# Shaping a helical minibinder for the loops of a Rieske domain

The target is a Rieske domain-containing protein from a Bacteroidota bacterium, and the binder is a small helical protein of 82 residues.

Target sequence: MEGSGRGKKIIIGNDLPAGISFQQGLILVKDGDTTRAFEGKCTHLGCRIKKFEGNELVCSCHGSRFDISGKAVKGPAIKPLKELIINEDLLSGQLIIHRQ

Starting binder sequence: PTREDLRRMSPAELRRFILRAMEEIIELKRRMGEEREARDFAAIAEADLRGISPGDHAGLLSLANALLEVLEDKREEYRALQ

The two are predicted to dock like this:
């Protein structure tokens, strides 16, 4: 495959606001010094999650809800959001996420 | 088709679109090495479709709209890897 081995690399700045951010199809959760990243796709059918309401992430397709740790708390989705690995670039301080 | 196109479809047309969209989403997932995800998606989408009465236009339209979004997103992901 031409360009093989190249995963989609997502670079996020080191100035994330506290709480929930939606960037480049990711859900980013900053809690103090800790940042977590989730794939922004609902685990029901794969619709994009773009809404945060009442301390829950909301899928507009069928109303599934997830808490800020990615756990499904209202169906039809049952499985948690896919958590992604974040690495920090020590030189720039930027966050690097590889989407698999 | 667009969301506007889907709104104008009959229940029979919507069912045909749903089946075609499911097939393409599954195929794209397999091409991207997402075999388990394709299998899980297929099971969920098939169950959703079975739960909708053949004449339930609103239910069919709701599922069709969701699948259109998923299909367009997956097409873009697949193109980005080419």

Rieske domains are best known for holding an iron-sulfur cluster. The complexes here are predicted structures, and every verdict on binding comes from scoring those predictions, not from an experiment.

The site is a set of target loops. L45, G46, C47 and C61 offer small or greasy surfaces, H44 and H62 offer polar rings, and K41 and R48 carry positive charge. In the starting model, binder helix 3 set F41 and I44 against L45, with I44 also touching H44 and D48 hydrogen-bonded to H44. On helix 4, A66 lay against C61, while V70 covered G46 and C47. E69 touched C47 and hydrogen-bonded to the backbone of R48. Further along, D73 formed a salt bridge with R48, and E77 formed them with both K41 and R48. K74 sat close to K41, a pairing of like charges.

Each mutant below was built on the working design, the best version so far, and compared with it.

## Helix 3 beside L45

The A45M mutant was less likely to bind, by the model, so the working design stayed as it was. In helix 3, A45 had only grazed the target's L45, whereas M45 lay firmly against it. Greasy against greasy is normally a good match, so the contacts do not explain the result. Perhaps the longer side chain was simply too big for the space.

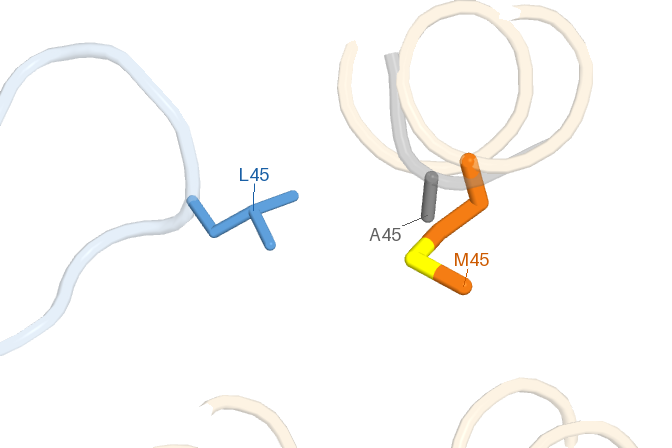
Binder swap A45M beside target residue L45, with the old side chain in gray, the new one in orange and the target in blue. Throughout, dashed lines are the polar contacts of just the one model drawn; the description keeps to bonds found in a majority of the models.

## Helix 4 over C47 and C61

The V70H mutant was far less likely to bind, by the model, and was dropped. V70 had covered G46 and C47 with a compact, greasy side chain. With H70, the prediction no longer settled on a trustworthy arrangement, so there were no new contacts to interpret. A likely reason is that histidine is larger and more polar than this spot suits.

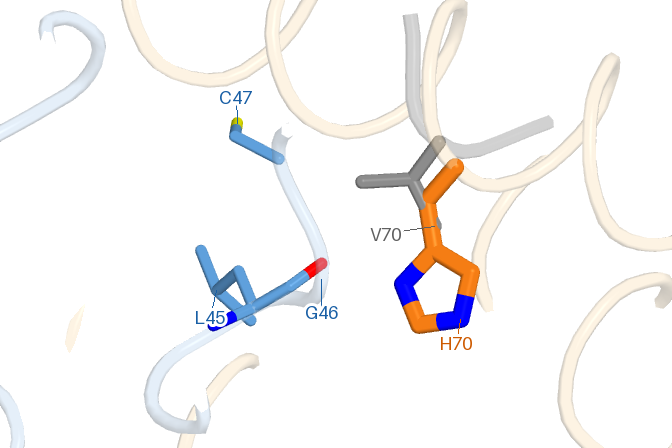
Binder swap V70H near target residues L45, G46 and C47.

The next mutant paired I26E, in helix 2, with A66D, in helix 4; it was predicted to destabilize the complex severely and was not kept. I26 had no steady contact with the target, while A66 rested on C61. The model gave no reliable pose for the pair. Both swaps put a negative charge where a greasy side chain had been, which may have hurt, but the blame cannot be divided between them.

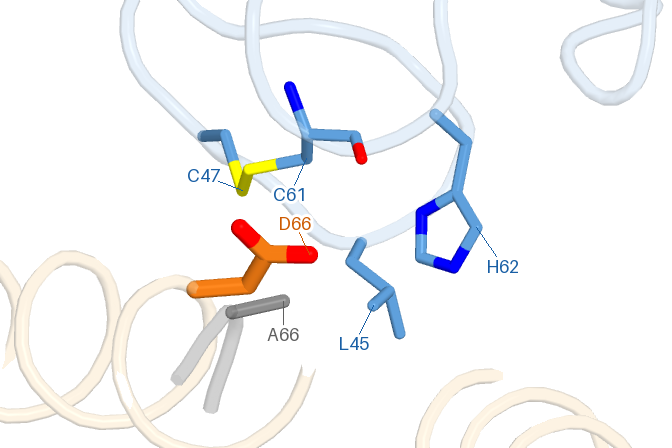
Binder swap A66D near target residues L45, C47, C61 and H62.

A66W and E69L, both in helix 4, were tried together, and this mutant was also far less likely to bind, by the model. The working design kept A66 on C61, and E69 on C47 with its side-chain hydrogen bond to the backbone of R48. No dependable pose emerged for the double mutant. Tryptophan is much bulkier than alanine, and leucine cannot make E69's hydrogen bond; either change could have contributed.

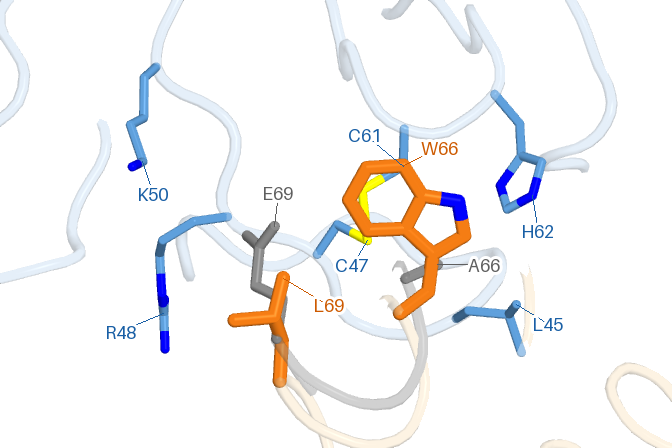
Binder swaps A66W and E69L near target residues L45, C47, R48, K50, C61 and H62.

L63W and V70L, another helix 4 pair, gave a mutant predicted to destabilize the complex by a wide margin, and it was set aside. L63 had only brushed L45, while V70 covered G46 and C47. Again the prediction offered no pose worth reading. Both replacements stayed greasy but grew larger, so crowding is a reasonable suspicion, though not one that can be pinned on either swap.

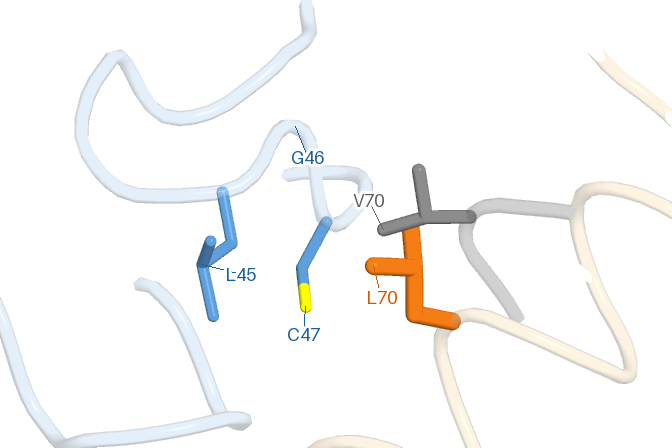
Binder swap V70L near target residues L45, G46 and C47.

## Along helix 4, from its start to its end

The L60F mutant was more likely to bind, by the model, and became the working design. Position 60 lies near the start of helix 4 and had no steady contact with the target, either as leucine or as phenylalanine. The interface therefore does not explain the gain. The larger aromatic ring may have helped the binder hold its own shape, but that is only an inference.

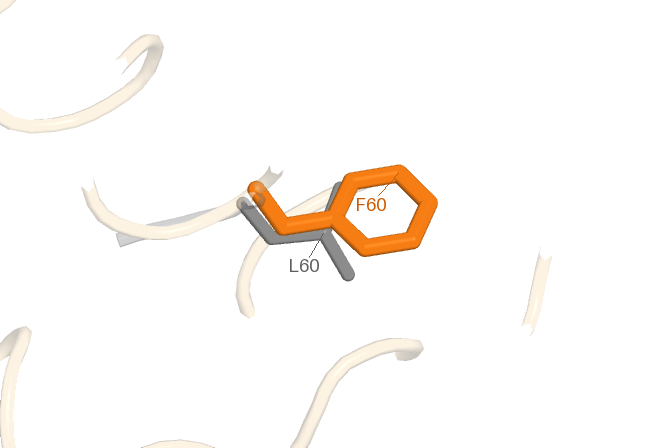
Binder swap L60F, at a position with no target residue close enough to draw.

N65P and L81A, both in helix 4, were then added together, and the mutant was predicted to stabilize the complex further; it became the new working design, now carrying F60, P65 and A81. P65 made no steady contact with the target, as N65 had made none. A81 lightly touched G5 and R6, which L81 had not. Elsewhere, the backbone of S62 gained a hydrogen bond to H62, while I44 let go of L45 and kept H44. The new hydrogen bond may have helped, but nothing shows which swap brought the benefit. Proline is usually a poor fit within a helix, so its presence here is worth noticing.

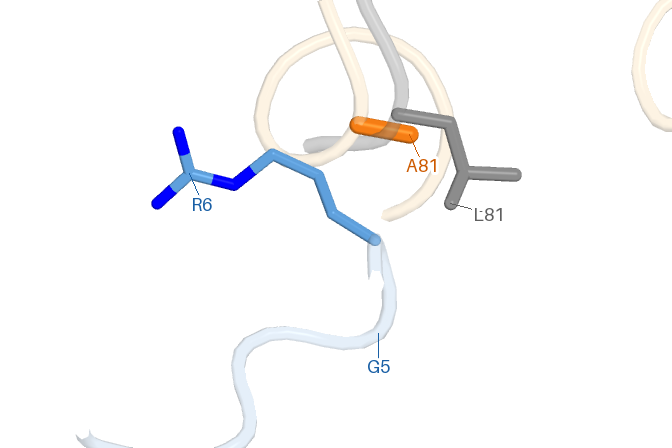
Binder swap L81A near target residues G5 and R6.

## Helix 3 over H44

The I44Y mutant was less likely to bind, by the model, so isoleucine stayed. Y44 still lay against H44, and its side chain added a hydrogen bond to the backbone of I78. On contacts alone this looks like an improvement, so they do not account for the loss. Tyrosine's extra size may have carried a cost that the contacts do not show.

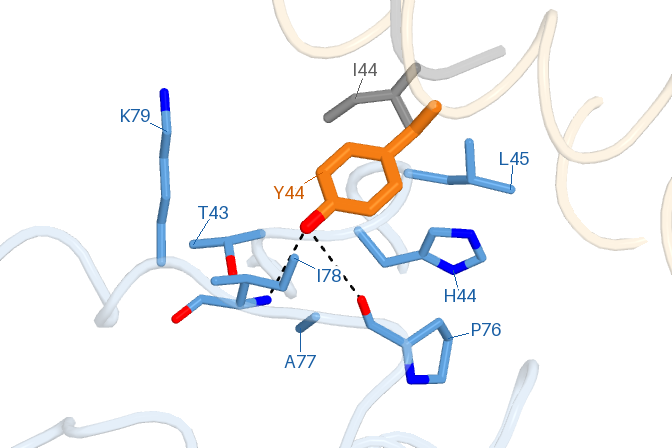
Binder swap I44Y near target residues T43, H44, L45, P76, A77, I78 and K79.

D48S, in helix 3, was joined with A80H, near the end of helix 4, and the mutant was predicted to destabilize the complex. The working design was unchanged. D48 had hydrogen-bonded to H44, but S48 only grazed it. A80 had rested on S4, and H80 held no steady contact. I44 did regain L45, evidently not enough to compensate. Serine is shorter than aspartate and uncharged, which may explain the weaker hold on H44, but the second swap clouds the verdict.

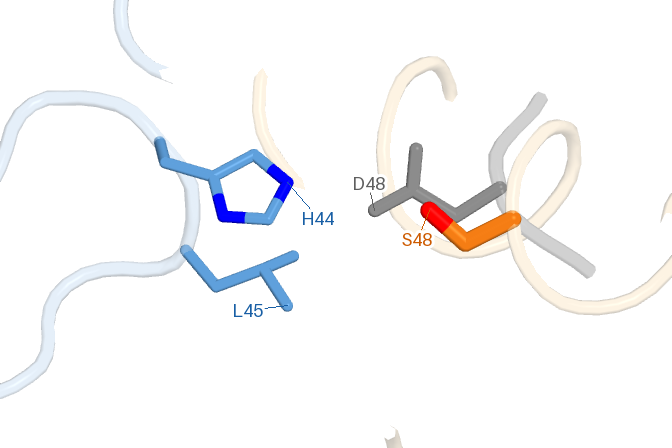
Binder swap D48S near target residues H44 and L45.

## Helix 4 around H62, C61 and C47

S62E and A66L, together in helix 4, made a mutant far less likely to bind, by the model, and it was rejected. In the working design, S62 hydrogen-bonded to H62 through both its backbone and its side chain; E62 held no steady contact. L66 touched C47 as well as C61, but the whole pose shifted. E69 lost both C47 and the backbone of R48, even as I44 regained L45 and D73 gained a salt bridge with K41. The bulkier L66 may have pushed the helix out of place, though E62 could equally be involved.

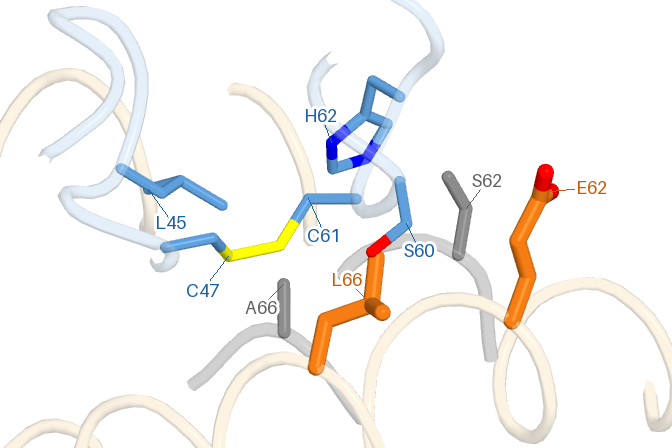
Binder swaps A66L and S62E near target residues L45, C47, S60, C61 and H62.

The E69D mutant was about as likely to bind as the working design, by the model, and was not carried forward. E69 had touched C47 and hydrogen-bonded to the backbone of R48. D69, one carbon shorter, lost both and only grazed C61. Those contacts therefore seem less decisive than they look. The negative charge, which both residues share, may be what counts beside R48.

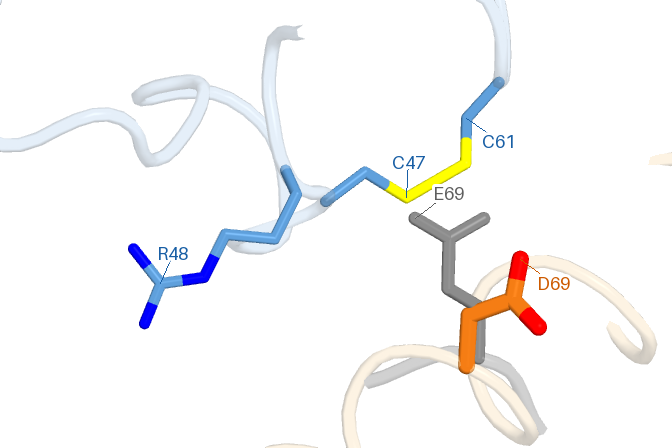
Binder swap E69D near target residues C47, R48 and C61.

E37W, in helix 3, came with S62H, in helix 4, and the mutant was predicted to destabilize the complex greatly; neither was kept. E37 had lightly touched K82, and S62 held H62 with its two hydrogen bonds. The model found no arrangement it could stand behind. E37W gave up a negative charge near a lysine, a plausible loss, but the effect of S62H cannot be separated from it.

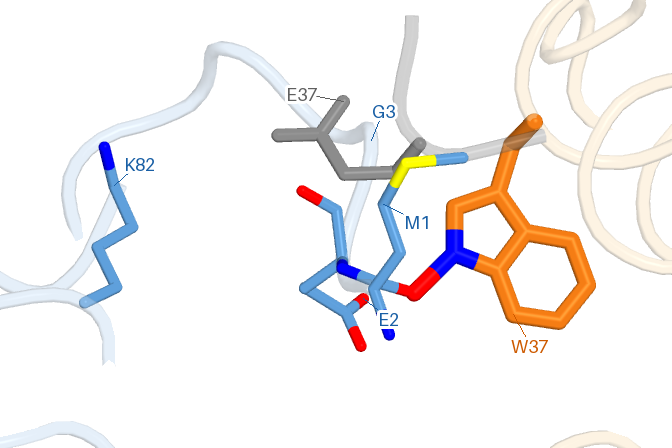
Binder swap E37W near target residues M1, E2, G3 and K82.

S62K and A66D, both in helix 4, formed a mutant that was much less likely to bind, by the model, and the working design stood. K62 lost the hydrogen bonds to H62. D66 touched both C47 and C61, I44 regained L45, and E69 came away from C47. The missing bonds to H62 may be part of the cause, but the charge brought in at position 66 is just as open to suspicion.

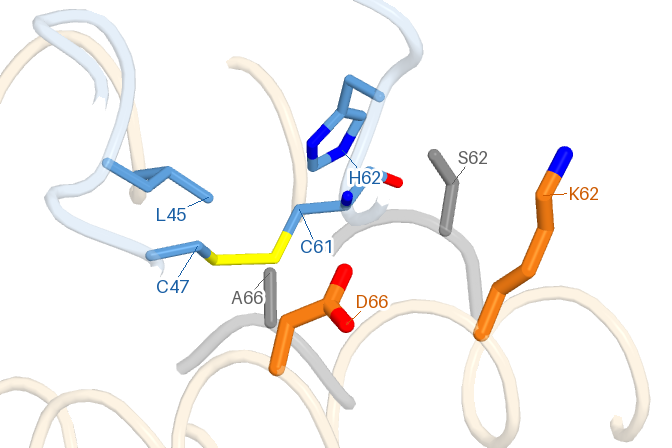
Binder swaps A66D and S62K near target residues L45, C47, C61 and H62.

The V70A mutant was far less likely to bind, by the model, and valine was retained. A70 no longer covered G46 and C47 and only skimmed L45. S62 lost its side-chain hydrogen bond to H62, while D73 gained a salt bridge with K41. Alanine is probably too small to fill the space that valine fills. As a lone swap, this points directly at position 70.

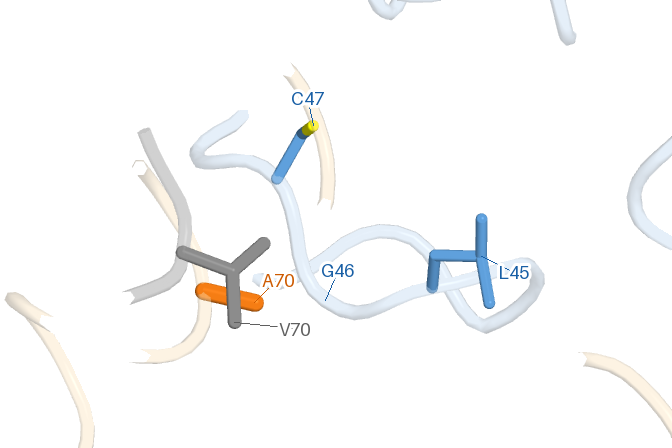
Binder swap V70A near target residues L45, G46 and C47.

## The L45 side and the end of the chain

A45I, in helix 3, was combined with Q82T, in the loop at the end of the chain, and the mutant was predicted to destabilize the complex. The working design did not change. I45 lay against L45 where A45 had only grazed it, T82 lost Q82's light touch on R6, and S62 lost its side-chain hydrogen bond to H62. Added bulk at position 45 may again have been unwelcome, though Q82T shares the uncertainty.

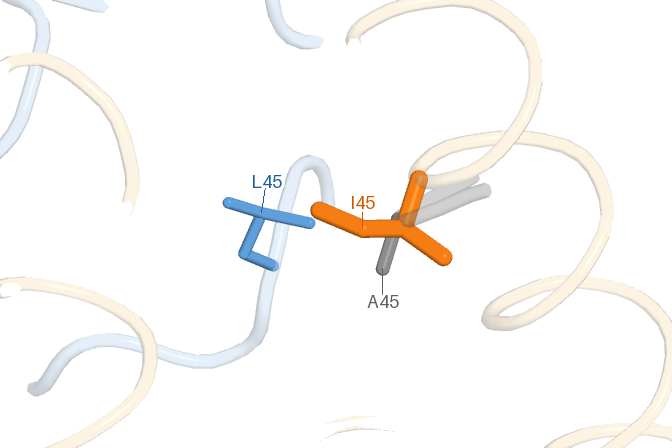
Binder swap A45I beside target residue L45.

A64G and A81L, both in helix 4, gave a mutant about as likely to bind as the working design, by the model, so it was not adopted. Neither A64 nor G64 had a steady contact with the target. L81 lost the faint touch on G5 and R6, while I44 regained L45. Those small exchanges may have offset each other, but the pairing hides what each swap did.

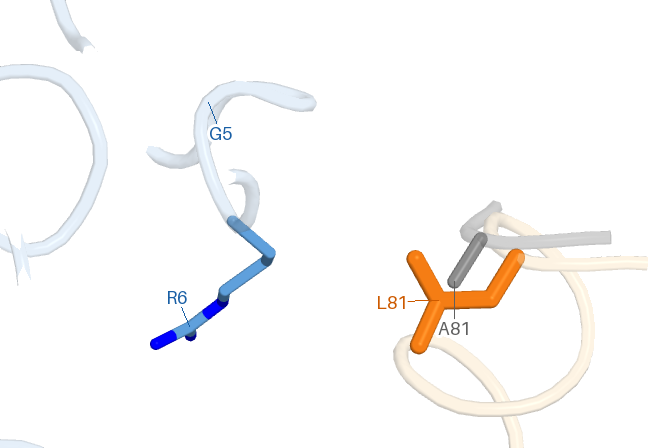
Binder swap A81L near target residues G5 and R6.

The best design of all was therefore the starting binder with L60F, N65P and L81A, predicted to bind far better than the start.

Final binder sequence: PTREDLRRMSPAELRRFILRAMEEIIELKRRMGEEREARDFAAIAEADLRGISPGDHAGFLSLAPALLEVLEDKREEYRAAQ

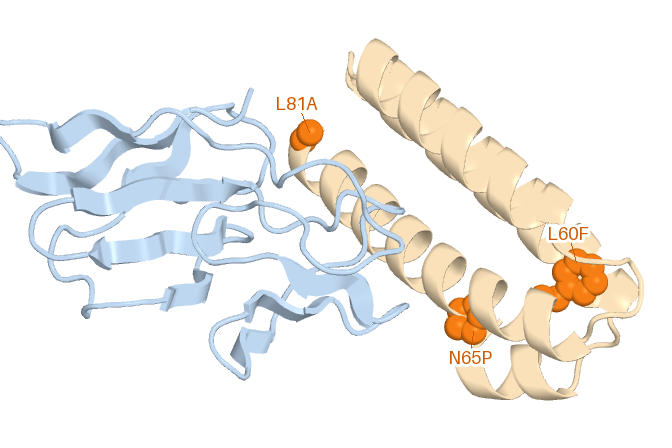
The whole final complex, with the target in pale blue, the binder in pale orange and the side chains that differ from the start as orange spheres.

## What this target wants from a binder

The predictions favor a compact, greasy residue at position 70, over G46 and C47. Valine served best: alanine and histidine each failed badly alone, and leucine failed alongside another swap. Position 66, against C61, appears to want alanine. Aspartate, tryptophan and leucine all fared far worse there, though always with a partner swap.

At position 62, serine suits H62, and glutamate, histidine and lysine all came with heavy predicted losses, again only in pairs. Position 45 seems to favor a small residue, since methionine and isoleucine both gained contact with L45 without improving predicted binding. Isoleucine is favored over tyrosine at 44, and aspartate probably over serine at 48, facing H44.

Near K41 and R48, acidic side chains make chemical sense. Aspartate matched glutamate at 69, while D73 and E77 kept their salt bridges in the final model but were never varied. Nor was K74, whose like charge near K41 remains an open question.

The predicted gains came from F60, which touches nothing on the target, and from P65 and A81 together. The broader lesson is to avoid bulk or new charge where helix 4 sits close to the loops, to look beyond the interface for improvements, and not to count an added contact as a gain in itself.